Binder design against a metal-dependent transcriptional regulator

One phenylalanine stands out at this site: it is the only aromatic residue in a patch otherwise made of lysines, arginines, serines, small nonpolar residues and a single glutamate. The target is a metal-dependent transcriptional regulator from Eubacteriales, a kind of protein that binds DNA in response to metal ions. The binder is a minibinder of 86 residues.

Target sequence: MKTNESAENYLETILILSKRNPVVRSVDIAAELGFKKSSVSVAMKHLREAEHITVTKEGFIYLTDSGRAIAEMIYERHEFLTSWLVSMGVDKEIASEDACRIEHVISKESFEAIKKNNQNS
Starting binder sequence: ESRKARLERRYRRVMREYGRLFAAYLRLVDGDDDDDDDDDDDDDDDGGGGGVTDEETDRYEESQRPLDAEFAEIQREYQALLEALQ

Backbone model:
């Protein structure tokens, strides 16, 4: 995760948290990612300005259709890459961490090629 | 007073408190970078970083904890009401 603590990482995290919590706020995201709370608040401002999320007056964060599409794409990549690495013998925690590193930087073309080639099993 | 009406009143109070806390915090994060700079930006503009300290963020989080607990309780009671309907 790095220079691109990227909209994608935040959007995926919002999606994941929304499945577990009744509401999502910037402090929940900061706790989940281990980032500074003030940095996450700024990132949420940017995501709102980019129209990938909405923020209610109470500070609750919801994905827009576009934000959800991005989050779901990254989530699908994460699930596939984790399973793929585990099937090759990688420990589950390591596989999940490596999937997180790969899912944001891999091109769509390469991901689809890996997915197609591996699903021949 | 019905159980549903009590839940709705508690919910509105909790939401008002969340809103007051967030509005205060948002002024720190967004900074009313109103006027004092119009440049393209000063660095601190980025981030609310200039206007918000870790202590202020921690205080915001601490202020939310009692509300989080009450909100979770309200949601459990609301689920119980829905189950009682059918």
């Amino acid at each position: 995760m790095k220079t691109n603590e990227s909209a994608e990482n935040y959007l995926e995290t919002i999606l994941i948290l929304s499945k577990r919590n009744p509401v999502v706020r910037s402090v929940d995201i900061a706790a989940e990612l281990g980032f500074k709370k003030s940095s996450v608040s700024v990132a949420m401002k940017h995501l709102r300005e980019a129209e990938h999320i909405t923020v209610t007056k109470e500070g609750f964060i919801y994905l827009t259709d576009s934000g959800r599409a991005i989050a779901e794409m990254i989530y699908e990549r994460h699930e596939f890459l984790t399973s793929w690495l585990v099937s090759m013998g990688v420990d589950k925690e390591i596989a999940s961490e490596d999937a997180c590193r790969i899912e944001h930087v891999i091109s769509k073309e390469s991901f689809e090629a890996i997915k197609k080639n591996n699903q021949n099993s | 007073e019905s159980r549903k009406a009590r839940l709705e009143r508690r919910y509105r109070r909790v939401m008002r408190e969340y809103g007051r806390l967030f509005a205060a915090y948002l002024r720190l994060v967004d900074g009313d970078d109103d006027d004092d700079d119009d440049d393209d930006d000063d660095d601190d503009d980025d981030g609310g970083g200039g206007g918000v300290t870790d202590e202020e963020t921690d205080r915001y989080e601490e202020s939310q904890r009692p509300l989080d607990a009450e909100f979770a309780e309200i949601q459990r009671e609301y689920q119980a009401l829905l189950e009682a309907l059918q």

The phenylalanine is target F60, on a strand beside E58 and G59. In the starting model, helix 1 of the binder covered this region with M15, Y18 and F22, while Y25 hydrogen-bonded to target S41. Helix 2 faced the basic side of the site: D58 and E61 paired with target K37, D68 paired with R25, Y60 lay on V27, and F71 covered P22 and V23.

Everything here, the structures and the verdicts on binding alike, was computed; nothing was measured in a laboratory. Each trial started from the best design so far, and its edits were carried forward only if the new design was predicted to bind better.

Trial 1. The edit was F22Y, on helix 1. The old phenylalanine lay against target V55, E58 and G59. Computed binding stayed about level, so the edit was not carried forward. Y22 kept all three contacts, probably because tyrosine has the same aromatic ring with only a hydroxyl added.

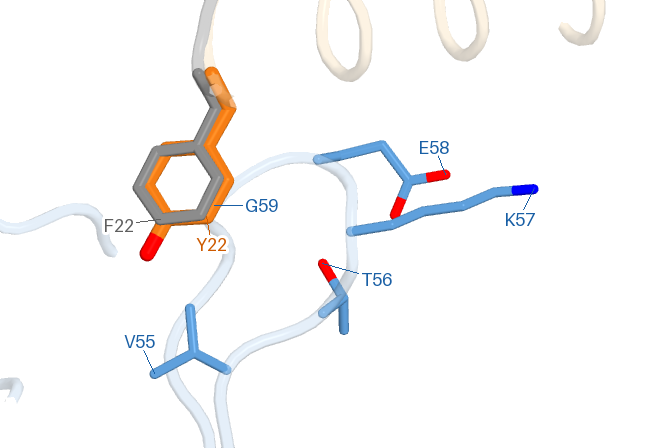
Binder edit F22Y near target V55, T56, K57, E58 and G59, with the old side chain gray, the new one orange and the target blue. In every panel, a dashed line is a polar contact in that particular model; the text goes by what most predictions agree on, which may be fewer bonds.

Trial 2. Three edits came together: M15S, D54G and Y60R. M15 had covered target E58 and F60, Y60 had rested on V27, and D54 had only grazed S38. Computed binding went down sharply, and the best design so far stood. The variant's placement was too uncertain to read new contacts. Losing nonpolar surface at both 15 and 60 may have contributed, but the trial cannot divide the blame.

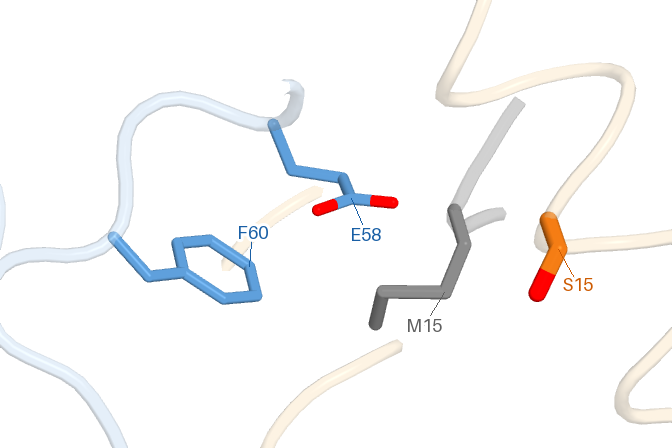
Binder edit M15S near target E58 and F60, with the variant laid onto the earlier design's pose.

Trial 3. The edits were F22A, T57Y and E61H. F22 held its contacts with V55, E58 and G59, T57 sat against target K37, and E61 touched V27 while pairing with K37. Together these changes were expected to hurt binding, and they were dropped. No reliable contacts could be read for the variant. One likely factor is the loss of a negative charge opposite K37, though the other two edits may matter as much.

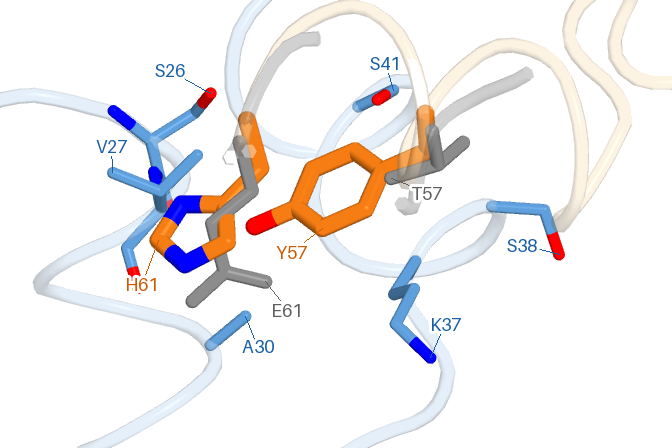
Binder edits T57Y and E61H near target S26, V27, A30, K37, S38 and S41.

Trial 4. The single edit was G19I, on helix 1, where the glycine made only slight contact with target K57 and E58. Computed binding went down, and glycine stayed. The new side chain could not be placed with confidence; isoleucine's bulk may simply have been too much for a spot that had held no side chain.

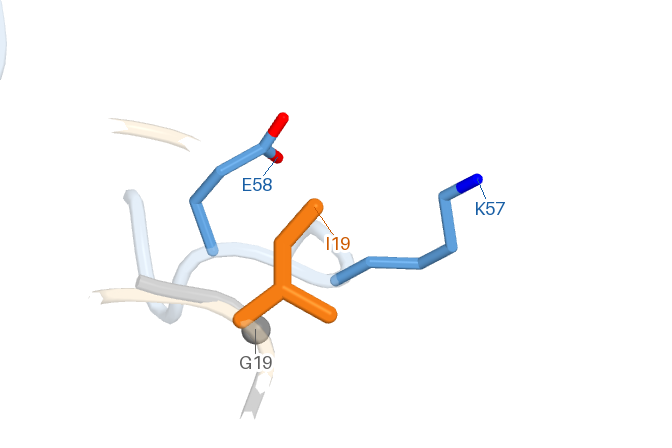
Binder edit G19I near target K57 and E58.

Trial 5. M15Y, Q64K and Q75M were made together. M15 covered E58 and F60, Q64 lay against target R25, and Q75 lay against P22. The set was expected to hurt binding badly and was discarded. Its contacts were left unresolved, but a lysine at 64 would put a positive charge near R25, a plausible source of repulsion. The share of each edit is unknown.

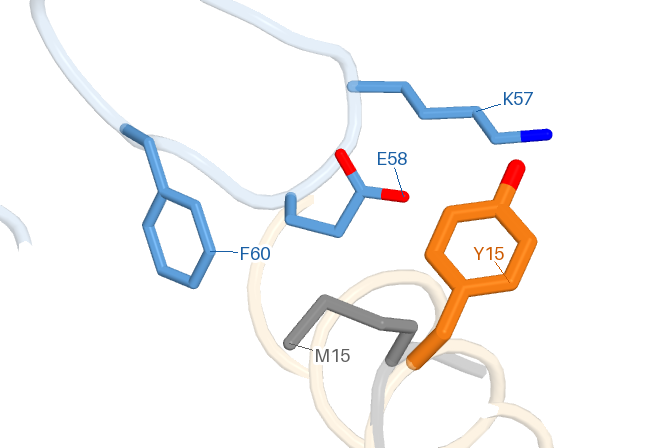
Binder edit M15Y near target K57, E58 and F60, with the variant laid onto the earlier design's pose.

Trial 6. Position 22 was edited again, alone, as F22K. The phenylalanine still rested on V55, E58 and G59. Computed binding went down, so the lysine was not kept. The model gave no dependable placement for it. Lysine is long enough to reach, but it lacks the ring, which may be what this position needs.

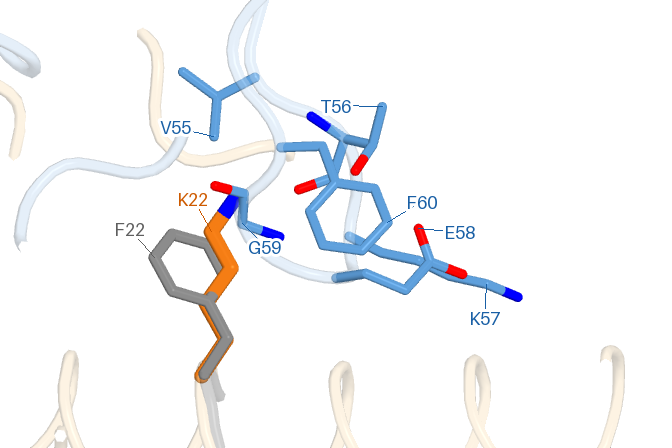
Binder edit F22K near target V55, T56, K57, E58, G59 and F60, with the variant laid onto the earlier design's pose.

Trial 7. The edit was F22M, replacing the same ring over V55, E58 and G59 with a flexible nonpolar chain. Computed binding dropped by a wide margin, and F22 remained. Again the new contacts were uncertain. Since methionine is nonpolar too, greasiness alone seems not to be enough here; the flat aromatic ring probably matters.

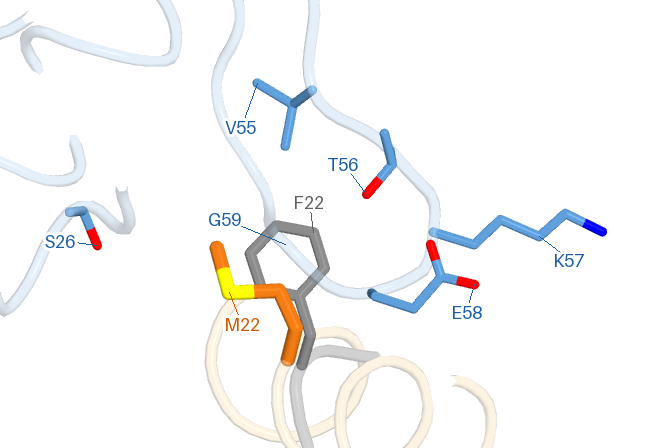
Binder edit F22M near target S26, V55, T56, K57, E58 and G59.

Trial 8. F22Y returned, joined by E61D and E62R. F22 made its usual contacts, E61 touched V27 and paired with K37, and E62 had no steady contact with the target. Computed binding went up, and all three edits were carried forward. Y22 now also touched K57, D61 kept both the V27 contact and the K37 salt bridge, and D54 gained a hydrogen bond to S38. Yet Y60 lost V27, and F71 lost P22 and V23, so the contacts do not fully explain the gain. F22Y alone had changed little, which suggests that the other edits, or the combination, mattered.

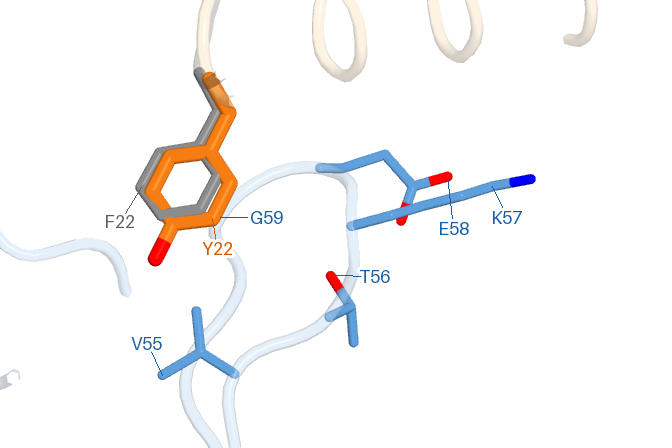
Binder edit F22Y near target V55, T56, K57, E58 and G59.

Trial 9. The edits were Y18I, D58M and Q64N. Y18 lay on target E58 and F60, D58 formed a salt bridge with K37, and Q64 hydrogen-bonded to R25. Computed binding went down sharply, and none was kept. No trustworthy contacts emerged. Methionine cannot replace the charge of D58 opposite K37, which may be part of the cause, alongside the loss of the Y18 ring.

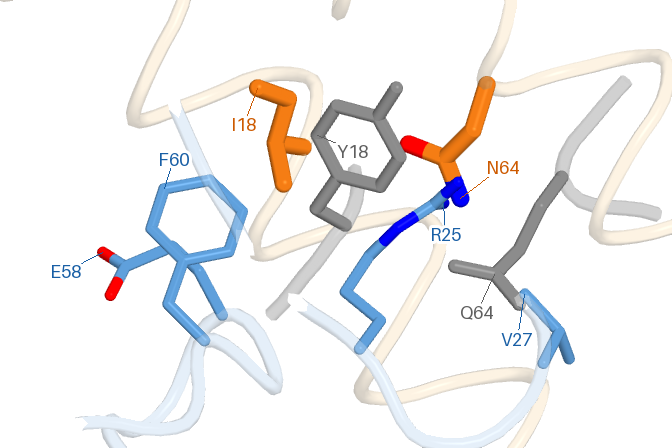
Binder edits Y18I and Q64N near target R25, V27, E58 and F60.

Trial 10. Y18I appeared again, now with Y25K and D61L. Y18 covered E58 and F60, Y25 both hydrogen-bonded to and lay against S41, and D61 paired with K37 beside V27. The trio was expected to hurt binding severely, and the best design so far was unchanged. The interface could not be resolved. Adding a positive charge and removing a negative one probably suits a lysine-rich site poorly, but the edits were not separated.

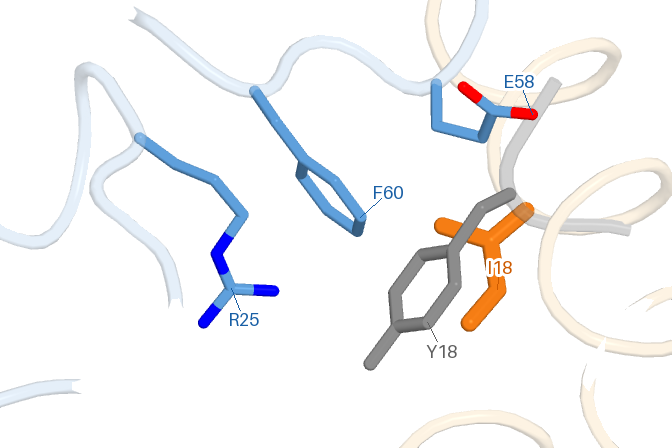
Binder edit Y18I near target R25, E58 and F60, with the variant laid onto the earlier design's pose.

Trial 11. The edits were D30E, D45Q and D61N. Binder D30 formed a salt bridge with target K45, binder D45 had no steady contact, and D61 paired with K37 while touching V27. Computed binding went down, so all three aspartates stayed. E30 no longer held K45, and N61 kept V27 but lost the salt bridge. Two lost charge pairs offer a reasonable explanation, with their shares unknown.

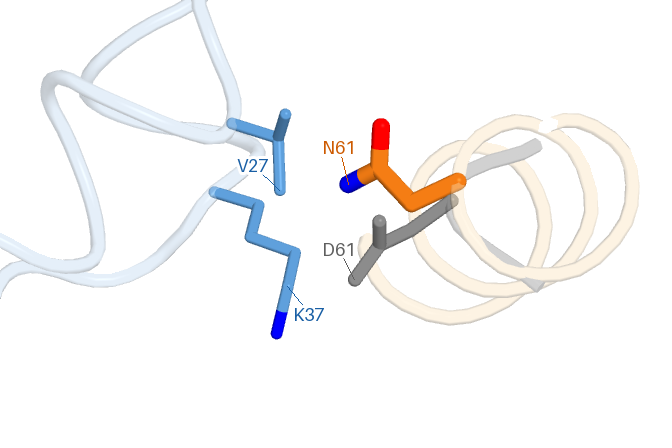
Binder edit D61N near target V27 and K37.

Trial 12. The single edit was T57A, near the start of helix 2, where the threonine lay against target K37. Computed binding went up by a large step, and alanine was carried forward. A57 touched both K37 and S38. Its smaller, nonpolar side chain may fit more easily in the space between the helix and these residues.

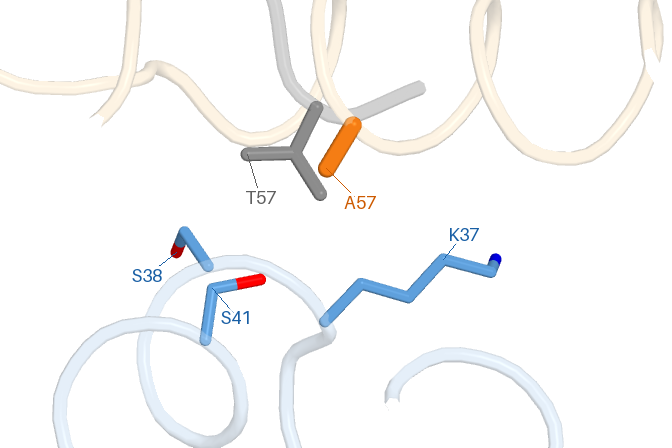
Binder edit T57A near target K37, S38 and S41.

Trial 13. G19A, D42A and E83R were made together. G19 only grazed K57 and E58, and neither D42 nor E83 steadily touched the target. Computed binding held about steady, and the edits were not carried forward. A19 did rest more fully on K57 and E58, so the extra contact brought no visible benefit, perhaps because a methyl group adds so little.

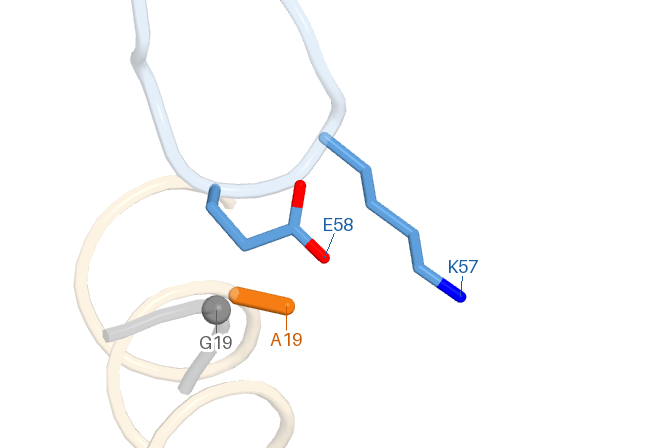
Binder edit G19A near target K57 and E58.

Trial 14. The edit was Y18A alone, at the tyrosine covering target E58 and F60. Computed binding went down sharply, and Y18 was retained. A18 still touched E58 but no longer reached F60, and Q64 lost its hydrogen bond to R25. The missing ring over F60 is the likeliest cause.

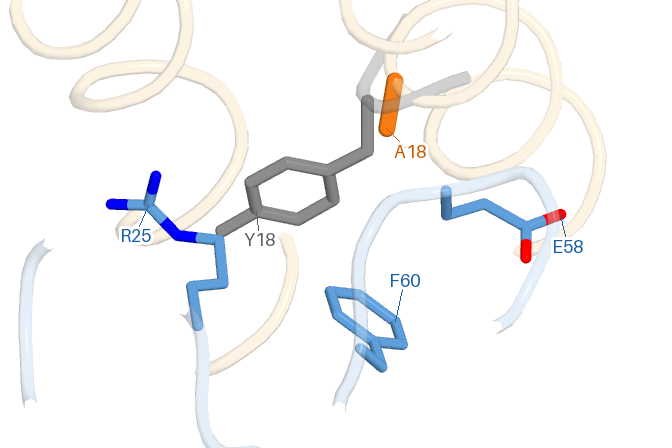
Binder edit Y18A near target R25, E58 and F60.

Trial 15. The edit was D54Q alone, at the start of helix 2, where D54 hydrogen-bonded to target S38. The change was expected to hurt binding greatly, and the aspartate stayed. The new side chain had no settled placement. Glutamine can also hydrogen-bond, so the shorter length or negative charge of aspartate may be what counts.

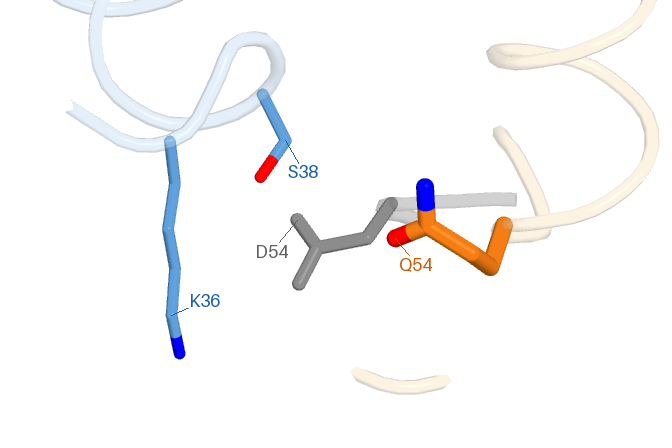
Binder edit D54Q near target K36 and S38, with the variant laid onto the earlier design's pose.

Trial 16. The edits were L26Q, Q64L and Q75L. L26 had no steady contact, Q64 lay against R25 and hydrogen-bonded to it, and Q75 only grazed P22. Computed binding went up, and all three were carried forward. Q26 made slight contact with R48, L64 just met R25 and V27, and L75 settled against P22. Nonpolar leucine beside proline may have helped, although the gain belongs to the set.

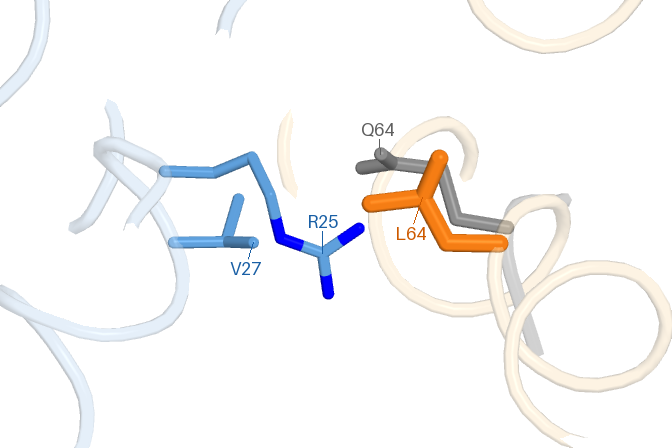
Binder edit Q64L near target R25 and V27.

Trial 17. D30L, F71L and L75F came together. D30 paired with target K45, F71 covered P22 and V23, and L75 lay on P22. Computed binding went down, and the edits were dropped. L30 still touched K45 but could not form a salt bridge, while L71 and F75 had no steady contact. The loss of both charge pairing and nonpolar cover fits the result.

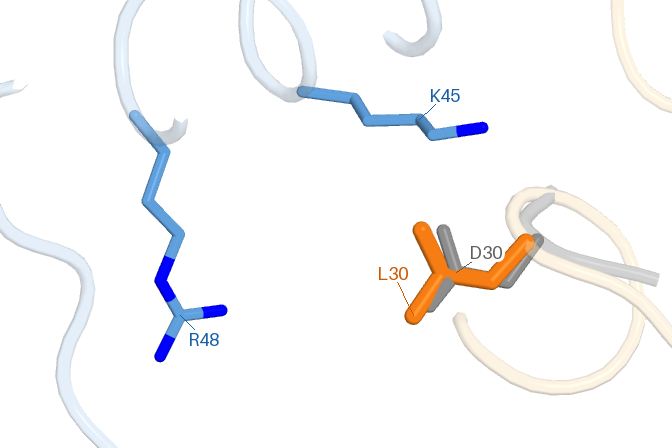
Binder edit D30L near target K45 and R48.

Trial 18. The edits were D54A, D58G and D61N. D54 hydrogen-bonded to S38, D58 paired with K37, and D61 paired with K37 while touching V27. Computed binding fell steeply, and the aspartates were kept. A54 and G58 had no steady contact; N61 still touched V27 and K37, but without the salt bridge. M15 also lost E58, and Y25 no longer lay against S41. Removing three negative charges beside a lysine is a likely reason.

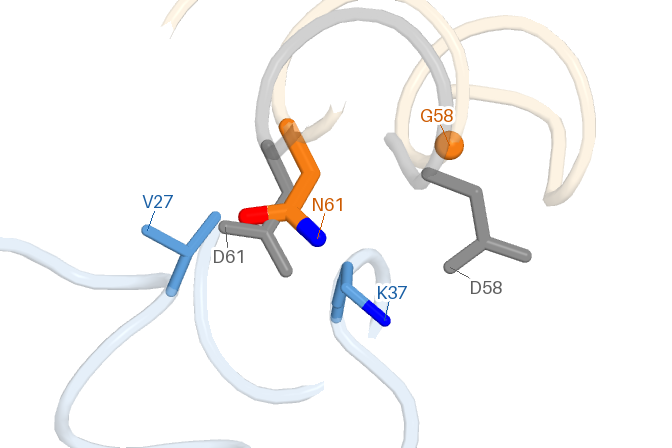
Binder edits D61N and D58G near target V27 and K37.

Trial 19. The edits were Y22L, V52I and D58G. Y22 lay on V55, E58 and G59, V52 touched S38 from the loop, and D58 paired with K37. The combination was expected to hurt binding badly and was not adopted. Its contacts could not be trusted. Losing the ring at 22 and the charge at 58 agrees with earlier trials, but neither was isolated here.

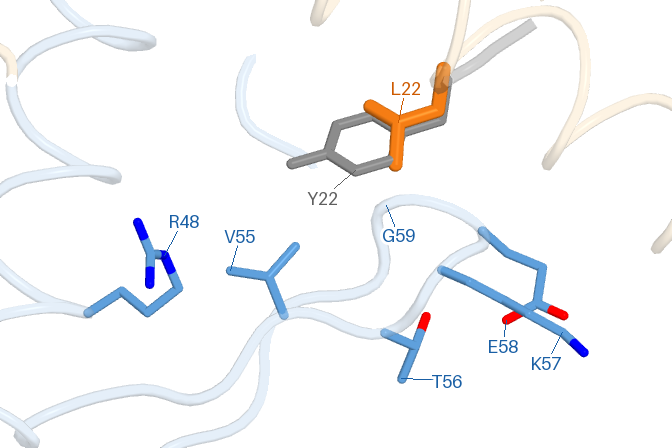
Binder edit Y22L near target R48, V55, T56, K57, E58 and G59.

The overall best was the design from trial 16, which combined F22Y, L26Q, T57A, E61D, E62R, Q64L and Q75L. It was predicted to bind far better than the starting design.

Final binder sequence: ESRKARLERRYRRVMREYGRLYAAYQRLVDGDDDDDDDDDDDDDDDGGGGGVTDEEADRYDRSLRPLDAEFAEILREYQALLEALQ

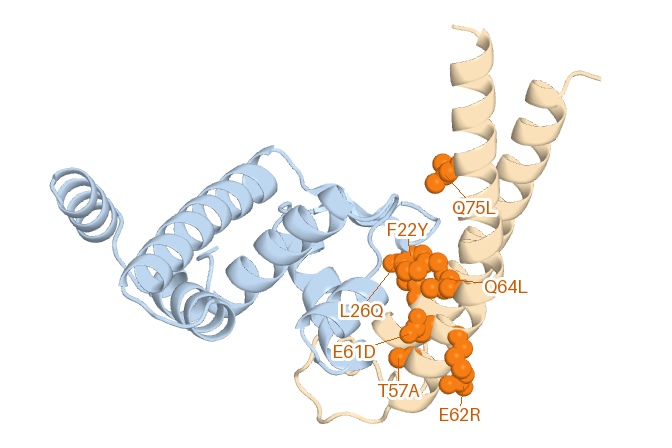
The whole final complex, with the target pale blue, the binder pale orange and the side chains that differ from the start shown as orange spheres.

What this target wants from a binder, as far as the predictions go, is an aromatic face on one helix and an acidic face on the other. On helix 1, they favor tyrosine at 18 over E58 and F60, since alanine alone was costly there. At 22 they favor an aromatic ring over V55, E58 and G59: phenylalanine and tyrosine scored alike when swapped alone, whereas lysine and methionine did worse. M15 also covers E58 and F60, but its replacements were tested only in groups. Position 19 is best kept very small.

On helix 2, aspartate at 54 is strongly favored beside S38. Acids at 58 and 61 face K37, and D30 on helix 1 faces K45; every trial that removed one of these charges fared worse, though always with other edits. Alanine at 57 is clearly favored over threonine. Nonpolar side chains at 71 and 75 suit P22 and V23, with F71 and L75 the preferred pair so far, on grouped evidence.

The predictions advise against stripping away the rings near F60, neutralizing acids opposite the lysines, adding positive charge to this already basic site, or placing bulk at position 19. Extra contact is no guarantee either, as G19A showed.